Biochemist: Which surface of the target does this nanobody cover?

Structural biologist: The target is a cupin type-2 domain-containing protein from Dialister, and the modelled site spans several of its β-strands and adjoining loops. All structures and changes in binding here come from computation, with no measurement to confirm them.

Biochemist: Here are the sequences, numbered sequentially along each chain rather than by an antibody scheme.

Target: MINTIQEGVVFNLADKVEFKEGGFRPLVIDSNDKAEHVLMAVDAGVLIPDHQAPADLIFQALEGEAVLQVGGIDHPVRKGDFLFMKKGTLHHLQAVTKFKFSMVRIY

Starting nanobody: EVQLVESGGGLVQPGGSLRLSCAASGFNLRDSVMSWVRQAPGKGLEWVAVIIPVIDLIDYVDSVKGRFTISRDNAKKSLYLQMNSLRAEDTAVYYCARNDDYSTDNKLDFDVRGQGTLVTVSS

Backbone model:
Amino acid sequence: MINTIQEGVVFNLADKVEFKEGGFRPLVIDSNDKAEHVLMAVDAGVLIPDHQAPADLIFQALEGEAVLQVGGIDHPVRKGDFLFMKKGTLHHLQAVTKFKFSMVRIY
Amino acid sequence: EVQLVESGGGLVQPGGSLRLSCAASGFNLRDSVMSWVRQAPGKGLEWVAVIIPVIDLIDYVDSVKGRFTISRDNAKKSLYLQMNSLRAEDTAVYYCARNDDYSTDNKLDFDVRGQGTLVTVSS
């Protein structure tokens, strides 16, 4: 658990990461041998290039707008949108606006 | 104090292999964005490879794809570059580097670099 989160205290997840100008910024919220929670901030117009999912993962958009391409199919995503990917799935993300999302990886 | 120390360079014939090591201290290698960069004689720095552990992204400059492999061992606090099928144009001083954060616009955006290890590929 990152040190800016206090047990038993309500917080906003998206507030825990800041944007990097011209890039993206990952933050591992918590990790163990069964699961990893990651928060991502992606500056407007930035592309996270094609890569394979390292595990089954649950994607959830937190703020802003992006296009998530999964297996060659584009999905516009915005706050509250949710997508499941299997391990090995080729995907990329194109931020339209400044965009934040979370991932939960299941091992 | 953050330190990166490269080793494993040397003289090798074309088609040969070398494995570079980078000993890391003073920071958490497991979660860090790490790169290999190189500088050929009389040239500027060229990005070679990057590993972004959080999203399990590994990428290479096109000229080394299929020949070079970046890896790490978190228990040994070490980053590696396996270089196979070496060519004369791979001759350079190789540096490992820690990127502060990842930027798609500037792959040479790092805050710590080691002193380098020389790789010479020559008949």

Each mutant is compared with the baseline, the best design so far. What does D109F, in the binder's CDR3 loop, do?

Structural biologist: It ranks worse. An acid becomes an aromatic ring, but neither the starting design nor the mutant can be placed reliably on the target, so contacts offer no explanation.

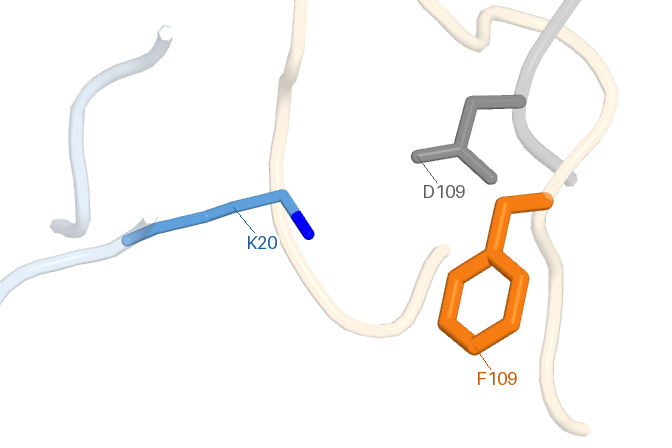
D109F beside target Lys20, with the old side chain gray, the new one orange and the target blue. These views use one predicted model apiece and draw its polar contacts as dashes; only those that persist from model to model count as bonds in the text.

Biochemist: What about I55Q with D56P, in CDR2?

Structural biologist: That pair is predicted to impair binding. Glutamine adds polarity and proline restricts the backbone, though with both poses uncertain, the cause is unclear.

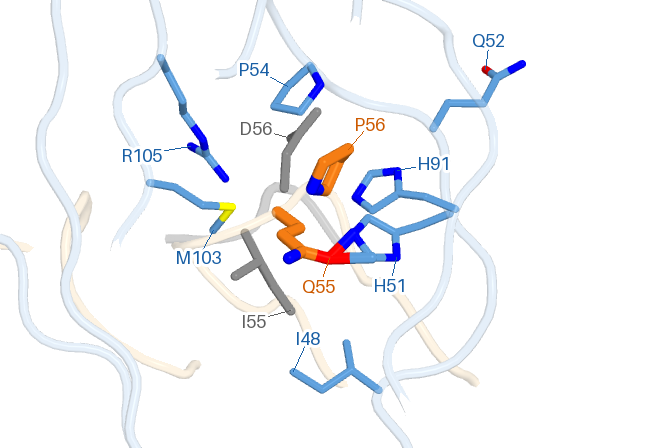
I55Q and D56P, with target residues including Ile48, His51 and Arg105.

Biochemist: And V33I in CDR1 with L57M in CDR2?

Structural biologist: This mutant ranks better and becomes the baseline. A credible pose now appears, with binder Ile33 against target Pro26 and binder Met57 against target Pro49. Nonpolar side chains suit those proline rings, but I can't separate the two contributions.

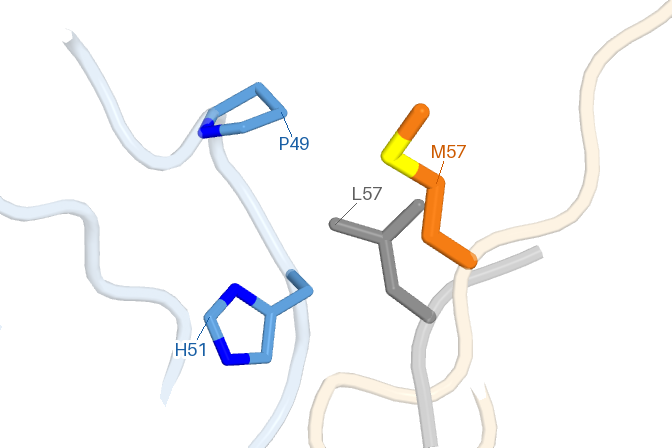
L57M with target Pro49 and His51.

Biochemist: How does I52L in CDR2 fare with S103T in CDR3?

Structural biologist: It ranks far worse. In the baseline, binder Ile52 rests on target Phe24, and binder Ser103 hydrogen-bonds to the backbone of target Gly22. Both substitutions alter branching, which may spoil a close fit, but the mutant has no dependable pose to inspect.

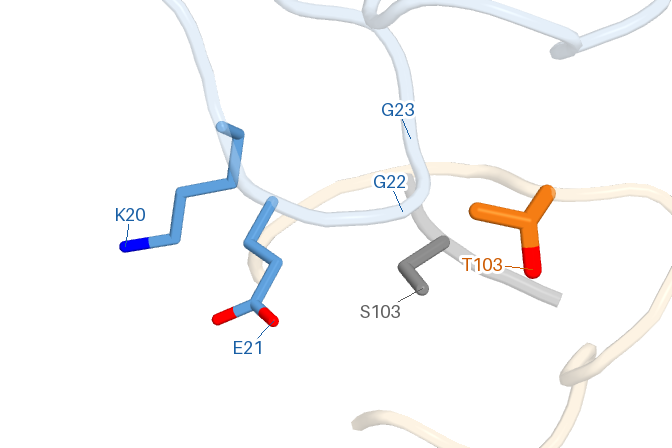
S103T beside the target loop from Lys20 to Gly23.

Biochemist: What happens with I55Y and D109W?

Structural biologist: They are predicted to impair binding severely. Binder Ile55 nestles among target Phe24, Ile48 and His51, while binder Asp109 forms a salt bridge with target Lys20. Tyrosine may be too bulky, and tryptophan cannot supply the charge. The mutant's placement is uncertain.

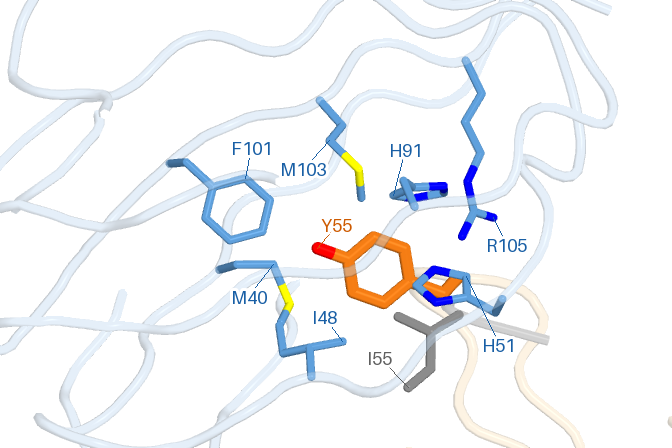
I55Y, with target residues including Met40, Ile48 and His51.

Biochemist: And two asparagines, I52N and Y102N?

Structural biologist: The mutant ranks far worse and lacks a reliable pose. Binder Ile52 and CDR3's Tyr102 both lie against target Phe24, and the tyrosine also shares a backbone-to-backbone hydrogen bond with it. Small polar amides probably cover that ring poorly.

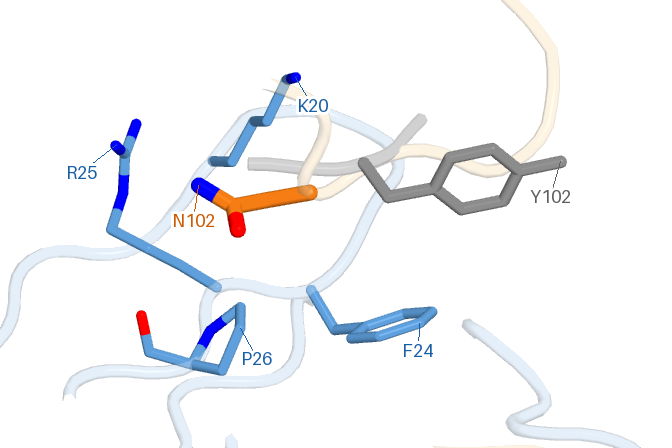
Y102N with target Lys20, Phe24, Arg25 and Pro26.

Biochemist: What does I52V do alone?

Structural biologist: Predicted binding is essentially unchanged, so the baseline keeps Ile52. Valine still reaches target Phe24, suggesting that a smaller β-branched hydrophobic residue is enough.

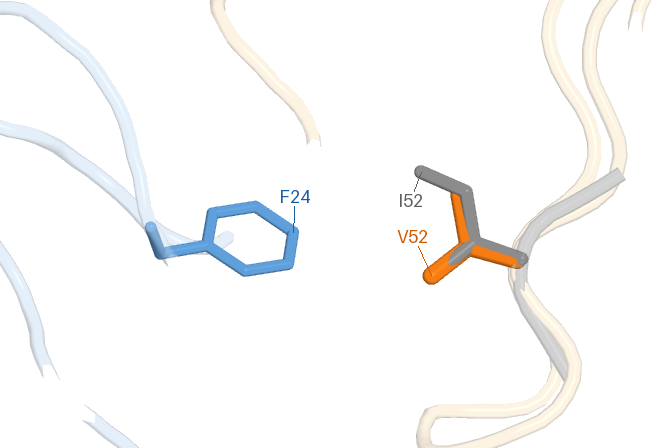
I52V with target Phe24.

Biochemist: And V54M, also in CDR2?

Structural biologist: It ranks about the same and isn't carried forward. Methionine loses valine's contact with target Val38 but keeps the packing against target Pro26 and the hydrogen bond to target Arg105. That bond uses the binder's backbone, which may explain the tolerance.

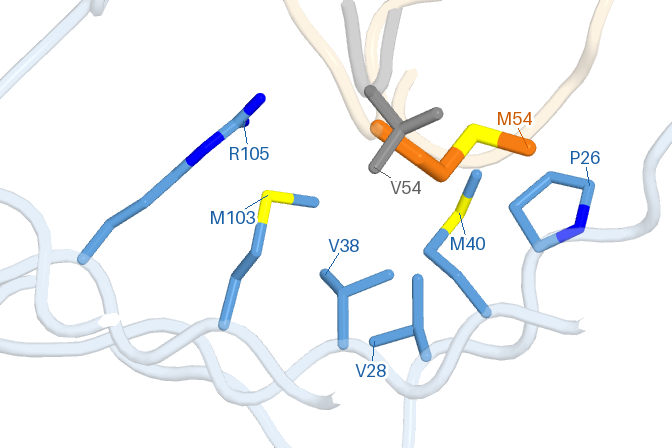
V54M, with target residues including Pro26, Val38 and Arg105.

Biochemist: What about I55H with T104S in CDR3?

Structural biologist: Together they rank far worse, and the pose becomes uncertain. Binder Thr104 only grazes target Gly22, whereas binder Ile55 is well packed. I suspect the more polar histidine, though this pair doesn't isolate it.

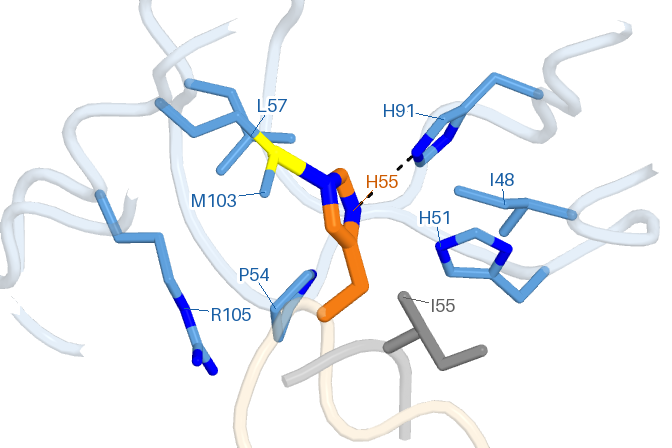
I55H, with target residues including Ile48, His51 and His91.

Biochemist: How do D100K and S103T, both in CDR3, compare?

Structural biologist: They are predicted to impair binding. In this baseline, binder Asp100 sits at the fringe of target Arg25 and Pro26. Lysine might repel that arginine, and threonine might disturb the serine's bond to target Gly22, but no trustworthy pose shows either effect.

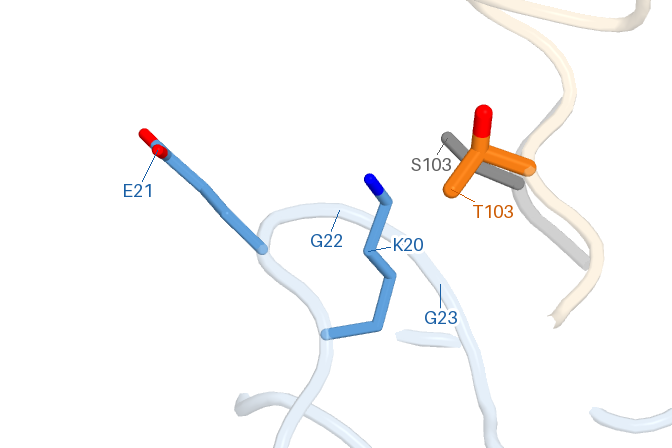
S103T with target Lys20, Glu21, Gly22 and Gly23.

Biochemist: And I33N with Y102R?

Structural biologist: That mutant ranks far worse, with no settled placement. The binder side chains covering target Pro26 and Phe24 become polar and charged, respectively, probably a poor match for those nonpolar rings.

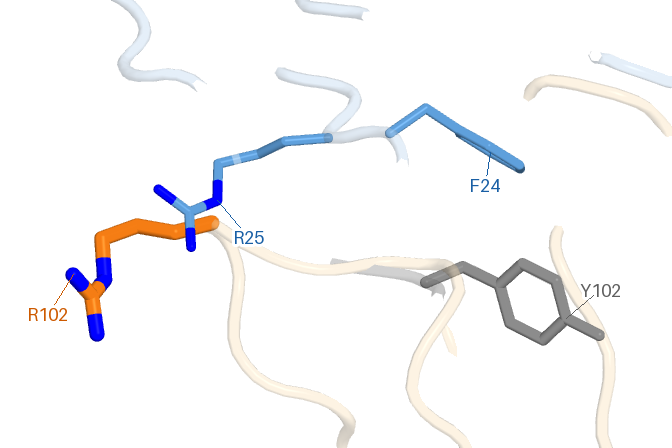
Y102R with target Phe24 and Arg25, the mutant laid onto the earlier design's pose.

Biochemist: What do R30K in CDR1 and P53L in CDR2 give?

Structural biologist: They are predicted to improve binding, and both enter the baseline. Binder Arg30 hydrogen-bonds to target Ser31, whereas Lys30 forms a salt bridge with target Glu36. Binder Pro53 skims target Arg105, and Leu53 has no lasting contact, so any contribution from it may come through loop shape.

The pose also shifts. Binder Ile33 moves from target Pro26 to Arg25, while binder Ile52 and Met57 gain target Pro26 and His51, respectively. Binder Ile55 leaves target Phe24, and binder Asp101 loses its salt bridge with target Lys20. Neither substitution can take sole credit.

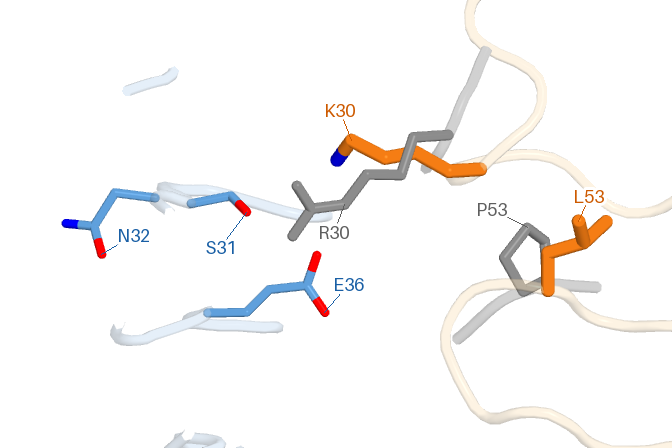
R30K and P53L with target Ser31, Asn32 and Glu36.

Biochemist: How about I33V with T104L?

Structural biologist: This ranks worse. The shorter Val33 loses the binder's hold on target Arg25 at that position, and binder Leu104 merely brushes target Gly22 and Leu47. Binder Ile52 and Val54 also lose target Pro26 and Val28, so thinner packing is a plausible cause.

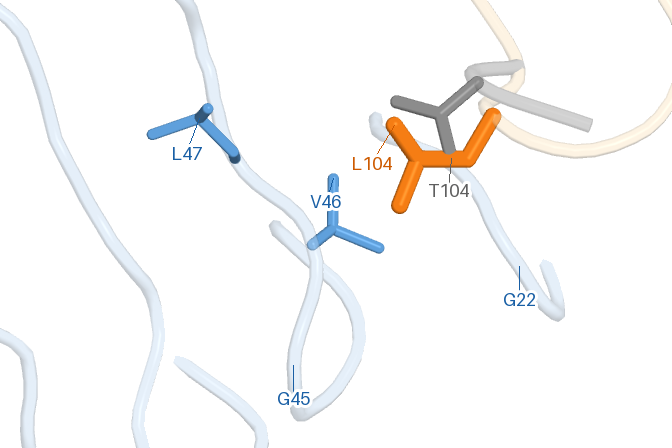
T104L, with target residues including Gly22 and Leu47.

Biochemist: And K30S by itself?

Structural biologist: Serine is predicted to impair binding. The salt bridge to target Glu36 disappears, along with some packing on target Arg25, Pro26 and Pro49, although binder Ser103 regains its bond to target Gly22. Position 30 seems to benefit from reach and positive charge.

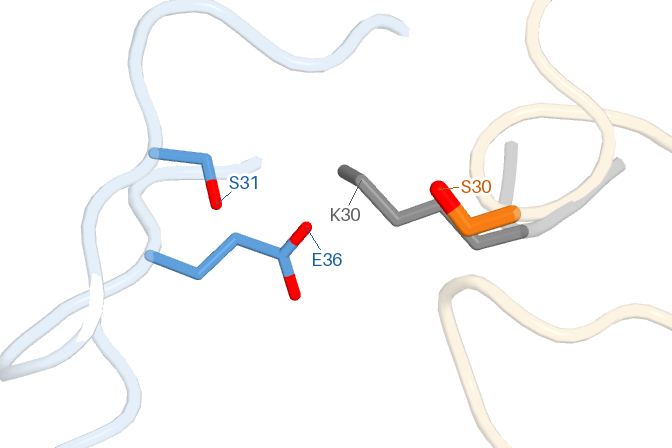
K30S with target Ser31 and Glu36.

Biochemist: What does D101G do in CDR3?

Structural biologist: It ranks far better and joins the baseline. Binder Asp101 presses against target Lys20 without a salt bridge, while glycine makes only glancing contact with target Lys20, Phe24 and Arg25. Removing the side chain may let the loop settle more comfortably.

Elsewhere, binder Lys30 gains a hydrogen bond to target Ser31, binder Ile33 returns from target Arg25 to Pro26, and binder Ile55 recovers target Phe24. Binder Ile52 and Val54 give up target Pro26 and Val28.

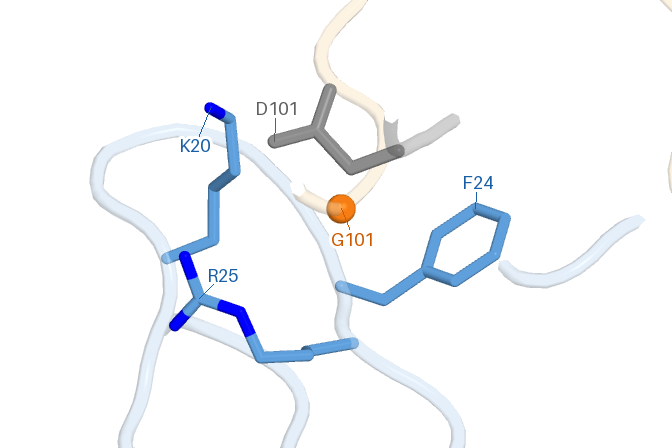
D101G with target Lys20, Phe24 and Arg25.

Biochemist: And K30I with S103T?

Structural biologist: These are predicted to impair binding greatly. Binder Ile30 cannot make lysine's hydrogen bond to target Ser31 and hardly reaches target Glu36. Binder Thr103 leans on target Lys20, Gly22 and Gly23 but lacks serine's hydrogen bond. The added packing apparently fails to replace two polar links.

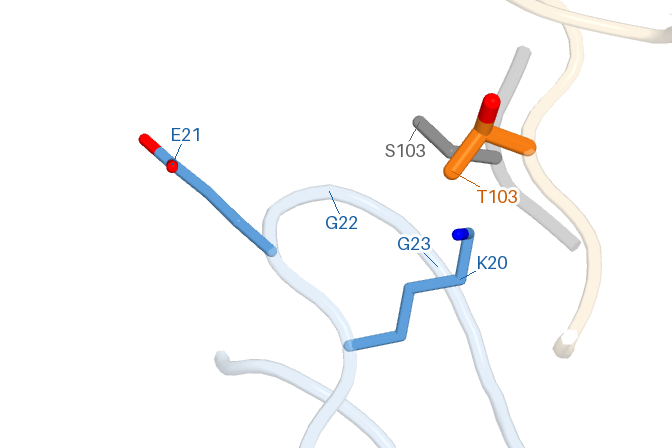
S103T alongside target residues Lys20 through Gly23.

Biochemist: What about S103F alone?

Structural biologist: It ranks far worse. Binder Phe103 trades the bond to target Gly22 for packing and a backbone hydrogen bond with target Phe24. Binder Met57 and Tyr102 gain contacts too, but binder Ile55 loses target Ile48, and binder Asp100 loses its links to target Lys20 and Arg25. Accommodating the ring seems to cost more than it brings.

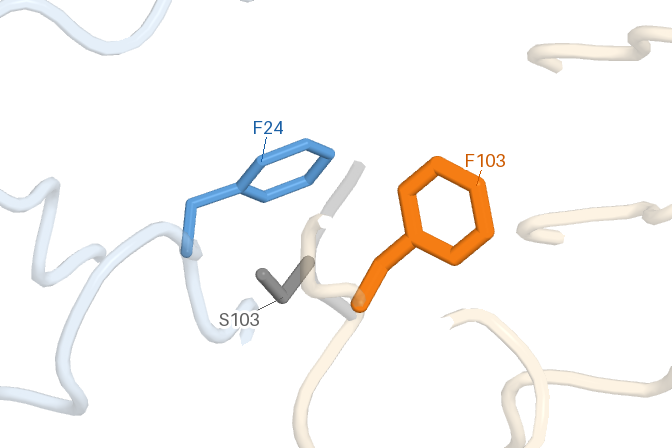
S103F with target Phe24, the old binder laid onto the new pose.

Biochemist: How does D100R with T104P fare?

Structural biologist: The pair is predicted to impair binding sharply. Binder Asp100 has a salt bridge with target Arg25 and a backbone hydrogen bond to target Lys20. Arginine loses both and puts like charges together, the likelier cause, since binder Pro104 grazes target Gly22 just as threonine does. Proline could still strain the loop.

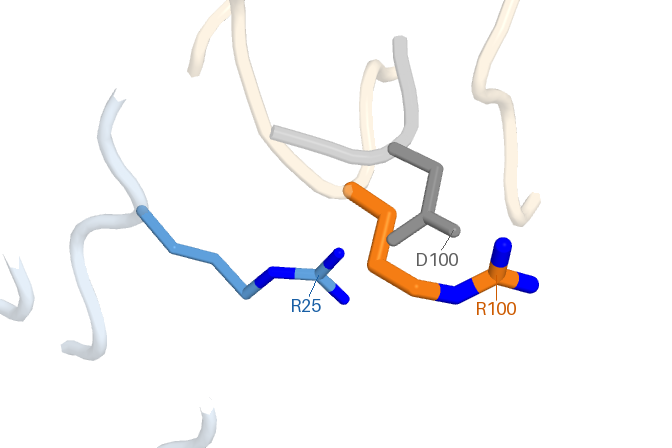
D100R with target Arg25.

Biochemist: And I55L with G101L?

Structural biologist: That mutant ranks worse. Binder Leu55 meets target Pro26 instead of Phe24, Ile48 and His51, while binder Leu101 lies against target Lys20 and Gly23. Some packing is gained elsewhere, but binder Lys30 loses its bond to target Ser31, and binder Asp100 and Asp109 lose their polar links to target Lys20. Either leucine could drive the rearrangement.

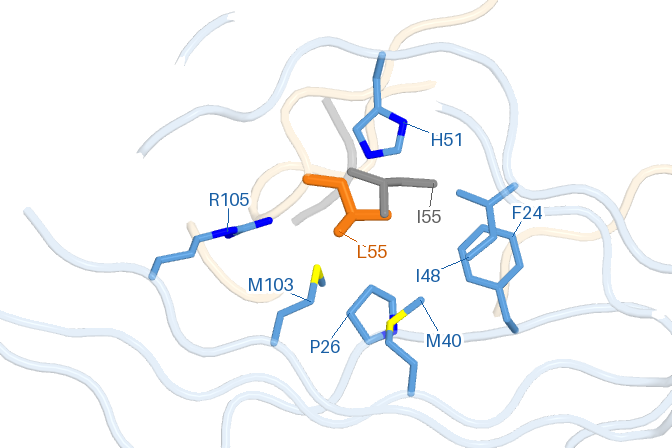
I55L, with target residues including Phe24, Pro26, Ile48 and His51.

Biochemist: Which design is best overall?

Structural biologist: The one carrying R30K, V33I, P53L, L57M and D101G. It ranks far better than the start, and its interface is confidently predicted.

Final nanobody: EVQLVESGGGLVQPGGSLRLSCAASGFNLKDSIMSWVRQAPGKGLEWVAVIILVIDMIDYVDSVKGRFTISRDNAKKSLYLQMNSLRAEDTAVYYCARNDGYSTDNKLDFDVRGQGTLVTVSS

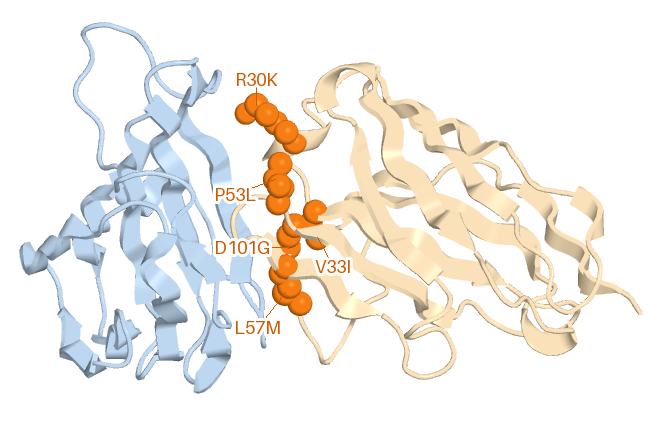
The whole final complex, with the target pale blue, the binder pale orange and side chains that differ from the start as orange spheres.

Biochemist: So what does this target want from a binder?

Structural biologist: The predictions favor a nonpolar center. Binder Ile33 and Val54 cover target Pro26, and binder Ile52, Ile55 and Tyr102 surround target Phe24, with Ile55 also reaching target Ile48 and His51. Valine at binder position 52 or methionine at 54 is tolerated.

Around that center they favor matched polar partners: binder Asp100 for target Arg25, binder Asp109 for target Lys20, and a long, positive side chain at binder position 30 near target Ser31 and Glu36. Beside the target's glycine-containing loop, small residues do best, namely binder Gly101 and Ser103.

They argue against polar replacements in the center, losing the acids at binder positions 100 and 109, and extra bulk at 103, although much of that evidence comes from paired substitutions.